# Reading a Protein Interface, One Swap at a Time

The target is a multidrug transporter from Eubacteriales, and the chain shown may be only one domain of it. The binder is a minibinder of 81 residues, built mostly from helices. Every structure here, and every claim about stronger or weaker binding, comes from a computer model and not from a laboratory measurement.

Target sequence: MEPSKKDWKLFKDKIGSWQESYMEKLIKEYMTFLNDDLPASTKFWELEKKIKQDKKKPGVILELRKRDMLFDIIRLINDGVITMDNLSDFTDELRENVKVLQERLNYEI

Starting binder sequence: SVAPPGETEKEKKKRIKKIVKKVKKILKKLEKNPSEATVIEALKAIKMVLDNDDDVDLINSKKDNGILADLLSGILKYLKQ

This is the structural model for those sequences.
Amino acid sequence: MEPSKKDWKLFKDKIGSWQESYMEKLIKEYMTFLNDDLPASTKFWELEKKIKQDKKKPGVILELRKRDMLFDIIRLINDGVITMDNLSDFTDELRENVKVLQERLNYEI
Amino acid sequence: SVAPPGETEKEKKKRIKKIVKKVKKILKKLEKNPSEATVIEALKAIKMVLDNDDDVDLINSKKDNGILADLLSGILKYLKQ
């Protein structure tokens, strides 16, 4: 289902700041890991591995396609990048769709 | 399932093909004869994919562009009727 013009514009406008906040969280996690008492070589190669894995997350890299917006929002919530509060300016239809899907996904575990 | 450590590129390609085939099968069921059972299948497939971020781009590739979005749309269509 295609998103409304309003929701698509909002998503494009907001995604960069959501990703920036998420990557700030990742940087803090890397700093904590690097402060551990481990060999330097272990830290170096585990960090490279962690970054490689994190690049696959929508909070780091996301190809924006209009028809994928709802799925992308569900991914972002599932990964803890955003919550329903971040969707406050979106249409009621989008917010309802996200809420209904989240409720069913959590219930069907 | 979660990709195991040391999975070859060939093994990964096969696993992704199986996932795409399963998703397409569920989509056809939702289009033909939607039911609560089929919606539950679709939700479980979405959950499995969400738990495996590594695979999402491969599943939702250009040749199978938007199949996960289509699956969500099918679920919503049933739930909102």

The site poses a mixed chemical problem. Its helices offer a greasy strip, with target residues L70, F71, I74, V100, L101 and L105, but charges crowd around it. K56, R65, R67, R75 and R104 are positive, while D68, D72, D79, E93 and E108 are negative. A binder has to cover the grease without setting like charges against each other.

The starting binder answers with leucines, isoleucines and a valine over the strip: L43, I46 and L50 on helix 2, V56 on helix 3, and L68, L72, I75, L76 and L79 on helix 4. Around them, binder E36 pairs with target R104, and binder D53 with target R75. Each step below tries one or more swaps on the running best, which at first is this starting design.

Step 1. The swap is K10E, on helix 1 of the binder. It comes out level with the starting design in the prediction, which remains the running best. K10 has no steady contact with the target, and neither does E10. Reversing a charge usually matters most when another charge is near, so the flat result is unsurprising here.

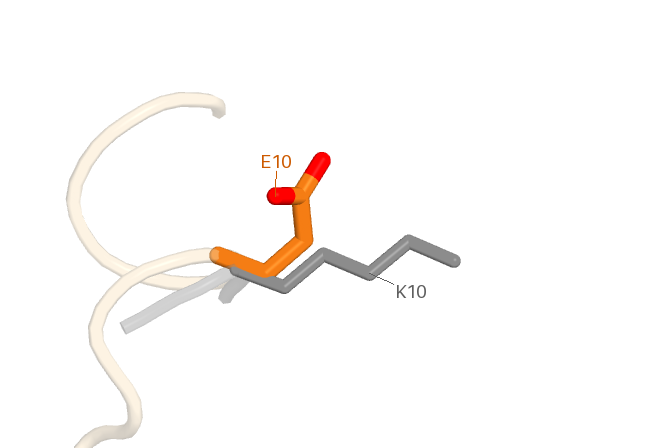
Close-up of K10E, with the old side chain in gray and the new one in orange; no target residue, which would be blue, is close enough to be drawn. These views use one predicted model apiece and draw its polar contacts as dashes; the text counts only contacts that most of the models share.

Step 2. The swap is V39R, on helix 2. It scores far below the running best, so V39 stays. The valine only grazes target R104, and the arginine that replaces it finds no steady partner at all. Elsewhere, binder L50 no longer packs against target N78. A likely reason is charge: the swap brings a second positive group into the neighborhood of R104, where a small, neutral side chain had sat.

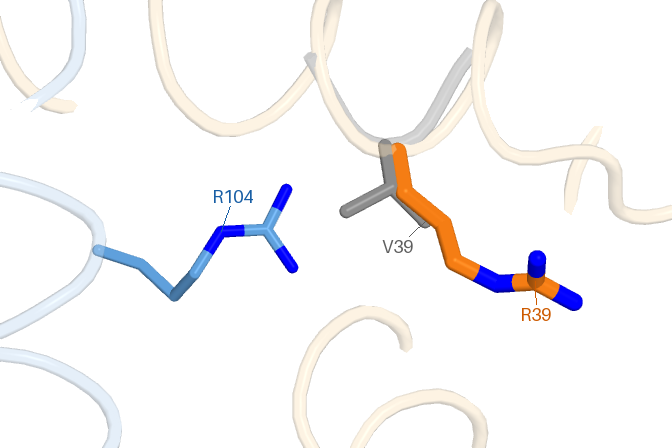
Close-up of V39R, with target R104.

Step 3. Two swaps arrive together, D54T in a loop and L68A on helix 4. The pair is predicted to bind about as well as the running best, which is kept. T54 still rests against target K56, though without the aspartate's negative charge, and the smaller A68 still reaches target F71. Binder V49 gains contact with F71, while L50 loses its backbone hydrogen bond to N78 and L79 loses V100. Gains and losses may offset each other, but the pair cannot show what either swap does alone.

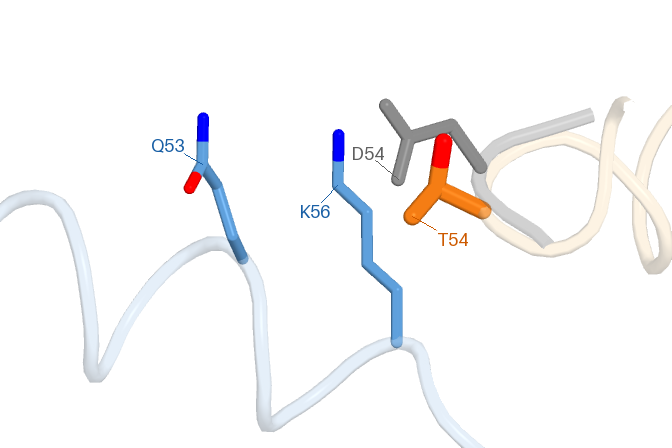
Close-up of D54T, with target Q53 and K56.

Step 4. The swap is K44Y, near the end of helix 2. It is a poorer predicted binder than the running best, and K44 is retained. The lysine lightly touches target E108. The tyrosine seems to do more, packing on E108 and hydrogen-bonding through its side chain to that residue's backbone, and binder K80 gains a salt bridge with target E93. The listed contacts therefore don't explain the drop. One possible factor is the loss of a positive charge beside the acidic E108.

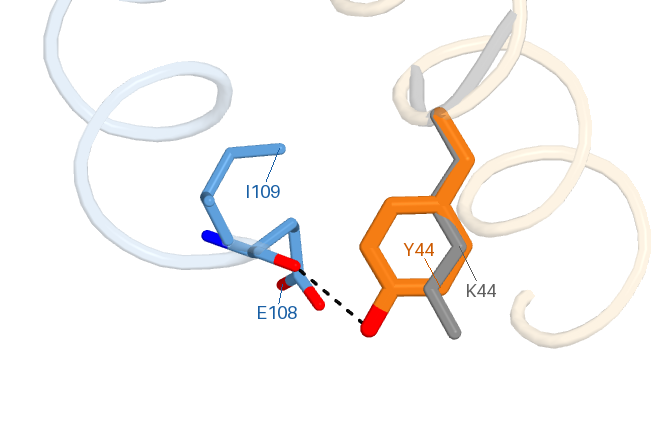
Close-up of K44Y, with target E108 and I109.

Step 5. The swaps are I46L on helix 2 and L68I on helix 4. Together they score level with the running best, which does not change. L46 keeps the old contact with target L105 and adds F71, while I68 stays on F71. V49 also reaches F71, but L50 loses its packing on N78. Both swaps trade one greasy side chain for another of the same size, which probably explains why so little changes.

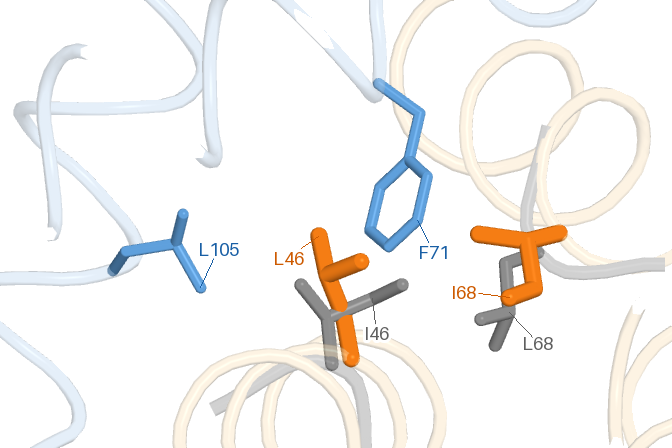
Close-up of I46L and L68I, with target F71 and L105.

Step 6. The swaps are V2L, in the loop at the start of the chain, and V23F, on helix 1. The pair comes out ahead in the prediction and becomes the new running best, so both are carried forward. Neither position has a steady target contact before or after. The changes appear elsewhere: V49 now packs on target F71, L50 on L105 and A69 on R67, while D54 lets go of K56. Larger greasy side chains may support the binder's own fold, but that is a guess, and the two swaps are never separated here.

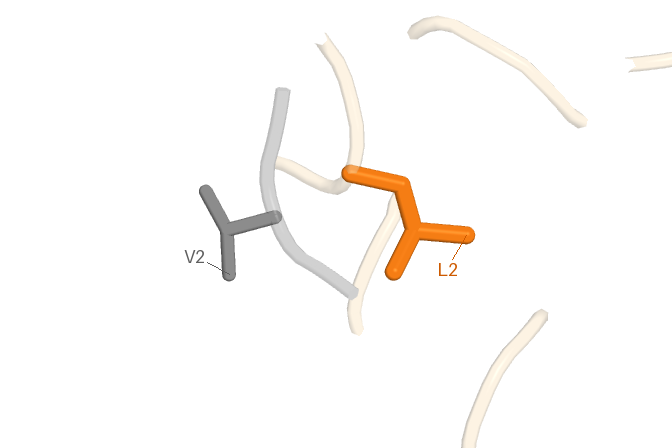
Close-up of V2L; no target residue is close enough to be drawn.

Step 7. The swap is K10E again, now on the improved background. It is expected to bind about as strongly as the running best, which stays in place. Position 10 still has no steady target contact with either side chain, and no other contact shifts. As in step 1, distance from the target is the simplest explanation.

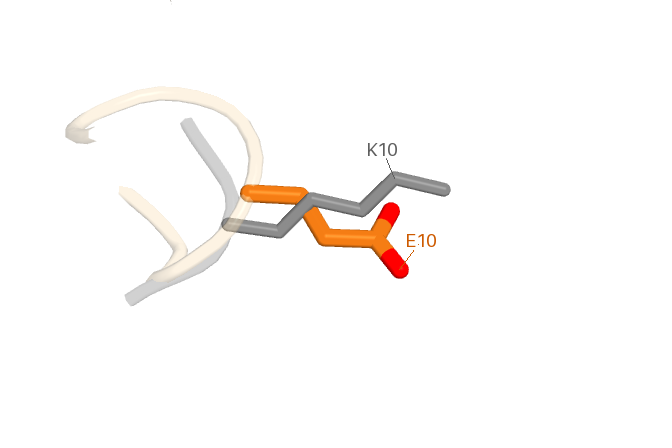
Close-up of K10E on the new background; no target residue is close enough to be drawn.

Step 8. The swap is G74A, on helix 4. It falls behind the running best in the prediction, and the glycine stays. Neither residue touches the target steadily, yet three contacts disappear elsewhere: V49 with target F71, L50 with L105, and the hydrogen bond from N60 to D68. Alanine adds only a methyl group, so perhaps there is little spare room around position 74, though the contacts cannot confirm it.

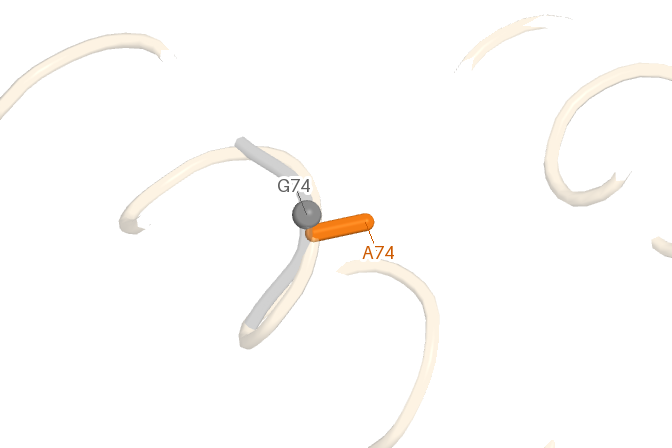
Close-up of G74A; no target residue is close enough to be drawn.

Step 9. The swap is V56M, on helix 3. It is expected to be a weaker binder than the running best, so V56 is kept. M56 holds the same two target residues as the valine, F71 and R75. Around it, D54 gains packing and a salt bridge with target K56, but D53 loses its salt bridge with R75, and V49 and L50 lose their contacts with F71 and L105. The longer, more flexible methionine may fit less neatly in this spot.

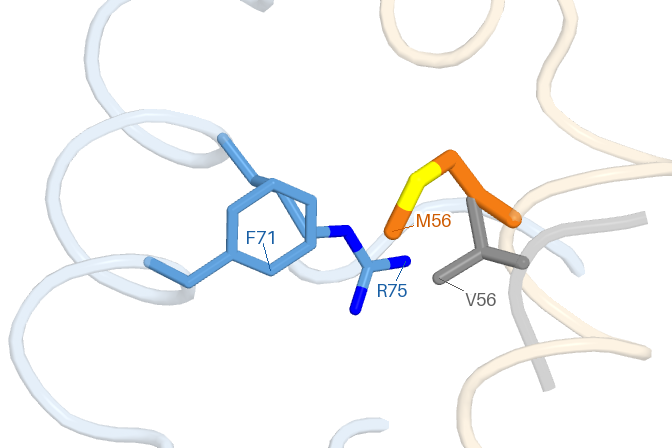
Close-up of V56M, with target F71 and R75.

Step 10. The swap is N65Y, on helix 3. It scores below the running best, and N65 remains. The asparagine hydrogen-bonds to the target's own residue 65, an arginine. The tyrosine leaves that partner, packs on target D68 and F71, and hydrogen-bonds to D72 and R75. I46 reaches F71 and D54 reaches K56, but V49 and V56 lose F71, L50 loses L105, and binder K12 ends up near the like-charged K56. The bulky ring probably displaces neighbors that were already placed well.

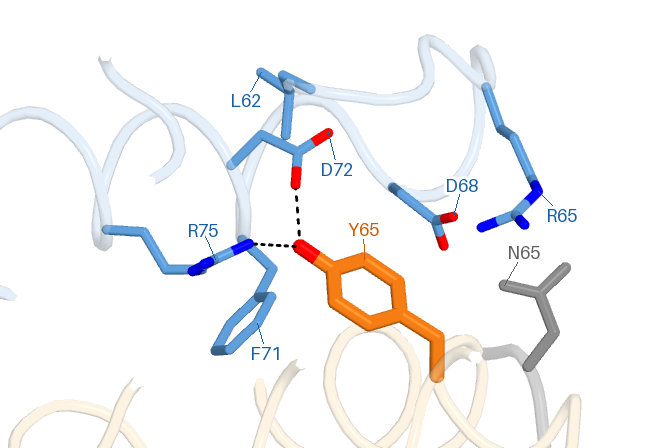
Close-up of N65Y, with the old binder laid onto the new pose and target L62, R65, D68, F71, D72 and R75.

Step 11. The swap is N65E, at the same position. This time the prediction is a tie with the running best, which carries on unchanged. E65 packs on target R65 in place of the asparagine's hydrogen bond, and L50 loses L105. A negative side chain suits a positive neighbor, which may make up for what is lost.

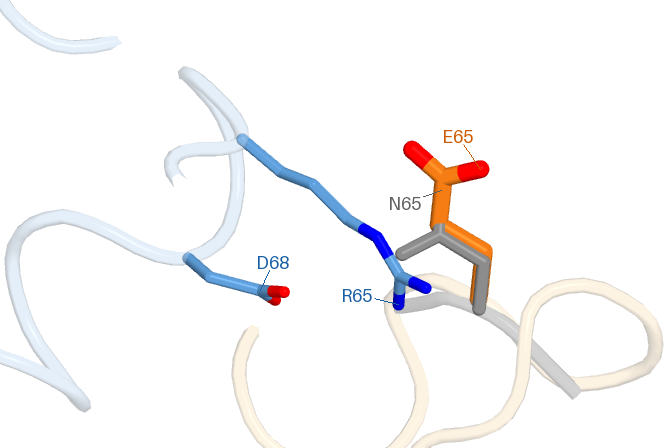
Close-up of N65E, with target R65 and D68.

Step 12. The swaps are S61A and N65H, both on helix 3. Together they make a poorer predicted binder, so neither is adopted. S61 grazes target R65, and A61 has no steady contact. H65 packs on target R65 and R67 but gives up the asparagine's hydrogen bond, and the backbone hydrogen bond from N60 to R65 also goes. Losing polar partners beside arginines is a plausible cost, but the blame cannot be divided between the two swaps.

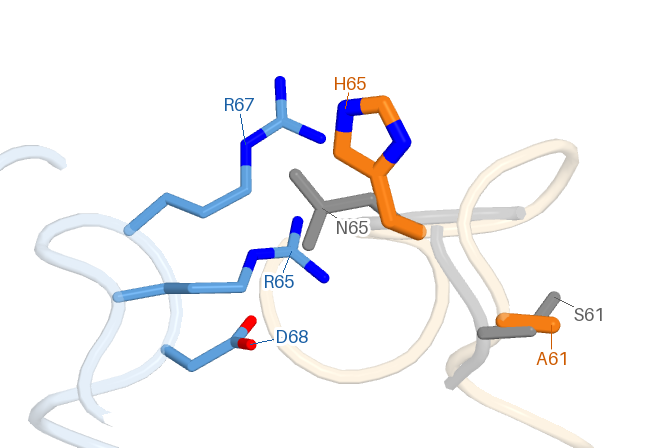
Close-up of N65H and S61A, with target R65, R67 and D68.

Step 13. The swap is K62L, on helix 3. It is a better predicted binder than the running best and takes its place, joining V2L and V23F. K62 brushes target R65, while L62 makes no steady contact. Elsewhere, D53 adds packing and a backbone hydrogen bond to its salt bridge with R75, and D54 packs on K56 again. In exchange, L50 loses L105, and V56 loses F71 and R75. Removing a positive charge from the vicinity of an arginine is the likeliest benefit.

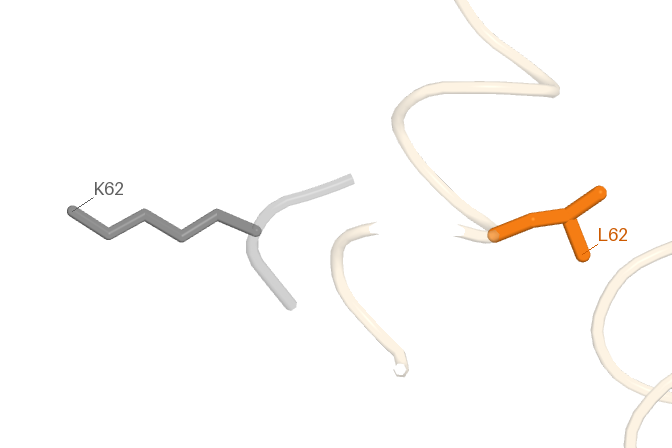
Close-up of K62L, with the old binder laid onto the new pose; no target residue is close enough to be drawn.

Step 14. The swaps are D64Q on helix 3 and L79F on helix 4. The pair neither gains nor loses ground in the prediction, and the running best stands. D64 forms a salt bridge with target R65, which Q64 replaces with faint touches on R65 and R67. F79 keeps R104 but drops V100, which L76 picks up. The salt bridge between E36 and R104 is lost too. Why losing two salt bridges costs so little is not clear from the contacts.

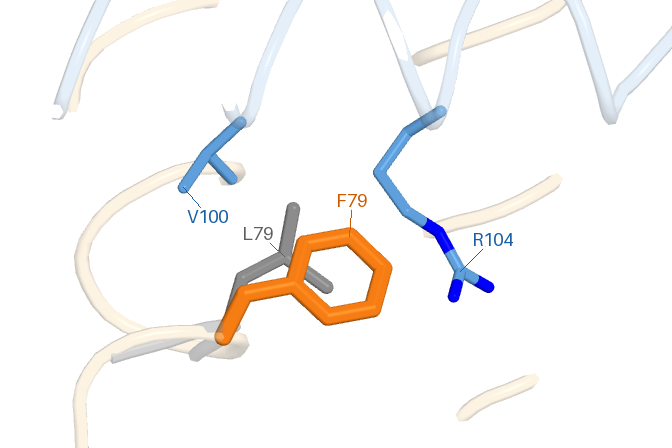
Close-up of L79F, with target V100 and R104.

Step 15. The swaps are L2S, which alters a position changed in step 6, and D53S in a loop. They come out even with the running best, which is left as it was. Position 2 still has no steady target contact. S53 keeps the backbone hydrogen bond to target R75 and adds hydrogen bonds to R75 and D79, in place of the aspartate's salt bridge. Aspartate attracts R75 but sits near the like-charged D79, so a neutral serine may lose on one side what it gains on the other.

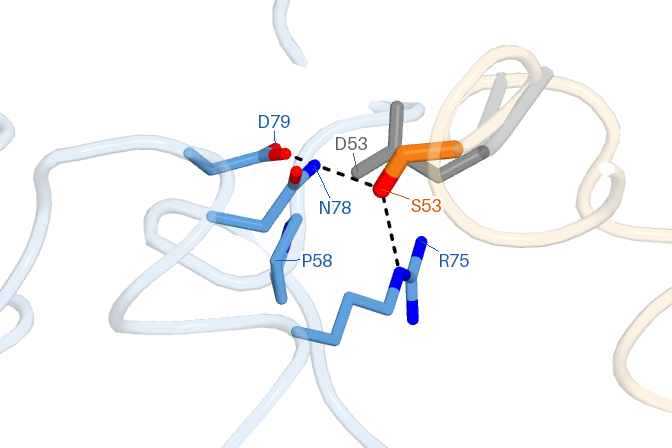
Close-up of D53S, with target P58, R75, N78 and D79.

Step 16. The swap is N60Q, on helix 3. It is predicted to bind about as well as the running best, and N60 stays. In the current design N60 only skims target R65, and Q60 does much the same to R65 and E63. Binder S73 gains a side-chain hydrogen bond to the backbone of target M1. The two amides are chemically alike, which fits the small effect.

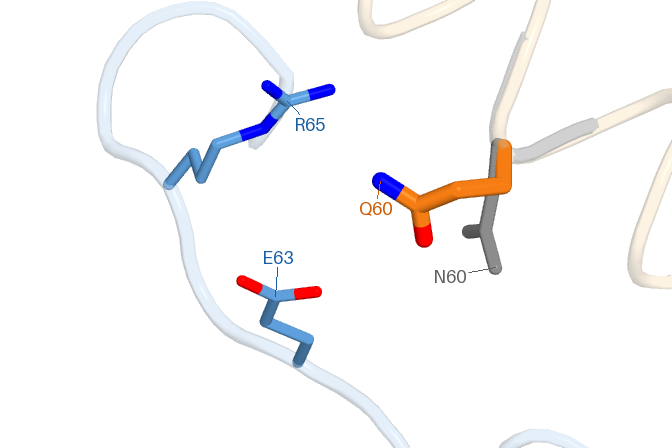
Close-up of N60Q, with target E63 and R65.

Step 17. The swaps are L43P on helix 2 and L72F on helix 4. The pair comes out behind in the prediction, and both leucines are kept. P43 holds target R104 but loses L105, while F72 keeps all four of the leucine's partners: L70, F71, I74 and L101. S73 gains its hydrogen bond to the backbone of M1, and L50 loses N78. Proline fits poorly inside a helix, so it is the natural suspect, but the swaps were not tested apart.

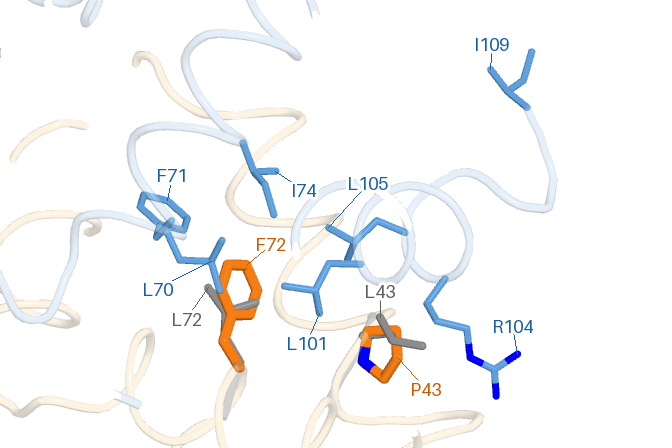
Close-up of L72F and L43P, with target L70, F71, I74, L101, R104, L105 and I109.

The overall best is the design from step 13, which carries V2L, V23F and K62L. It is predicted to be a far stronger binder than the starting design.

Final binder sequence: SLAPPGETEKEKKKRIKKIVKKFKKILKKLEKNPSEATVIEALKAIKMVLDNDDDVDLINSLKDNGILADLLSGILKYLKQ

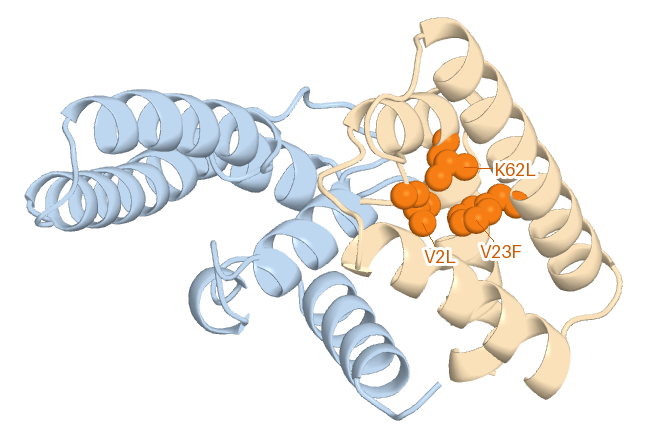
The whole final complex, with the target in pale blue, the binder in pale orange, and the side chains that differ from the start as orange spheres.

What does this target want from a binder? The predictions favor a greasy center with well-matched charges around it. On helix 2, L43, I46, V49 and L50 cover target F71, I74 and L105; on helix 4, L68, L72, I75, L76 and L79 cover L70, F71, V100 and L101. These positions call for greasy side chains, though their exact shape seems flexible: leucine and isoleucine trade places at 46 and 68 without a predicted cost. Position 56 appears fussier, with valine favored over methionine.

Around the rim, acidic side chains suit the target's arginines. E36 pairs with R104, D53 with R75 and D64 with R65, while binder K63 pairs with target D72. No single one of these looks decisive, since paired swaps that remove some of them score level. At position 65, asparagine and glutamate do equally well, tyrosine does worse, and histidine does worse in company with S61A.

The clearest thing to avoid is extra positive charge near the target's arginines: adding it at position 39 is predicted to hurt badly, and removing it at position 62 to help. Lysine still seems the better choice at 44, near E108. It also looks wise to leave G74 alone and to keep proline out of helix 2, although the evidence on proline comes from a paired swap. Finally, positions that never touch the target can still matter, as V2L and V23F suggest together, but which of them helps remains open.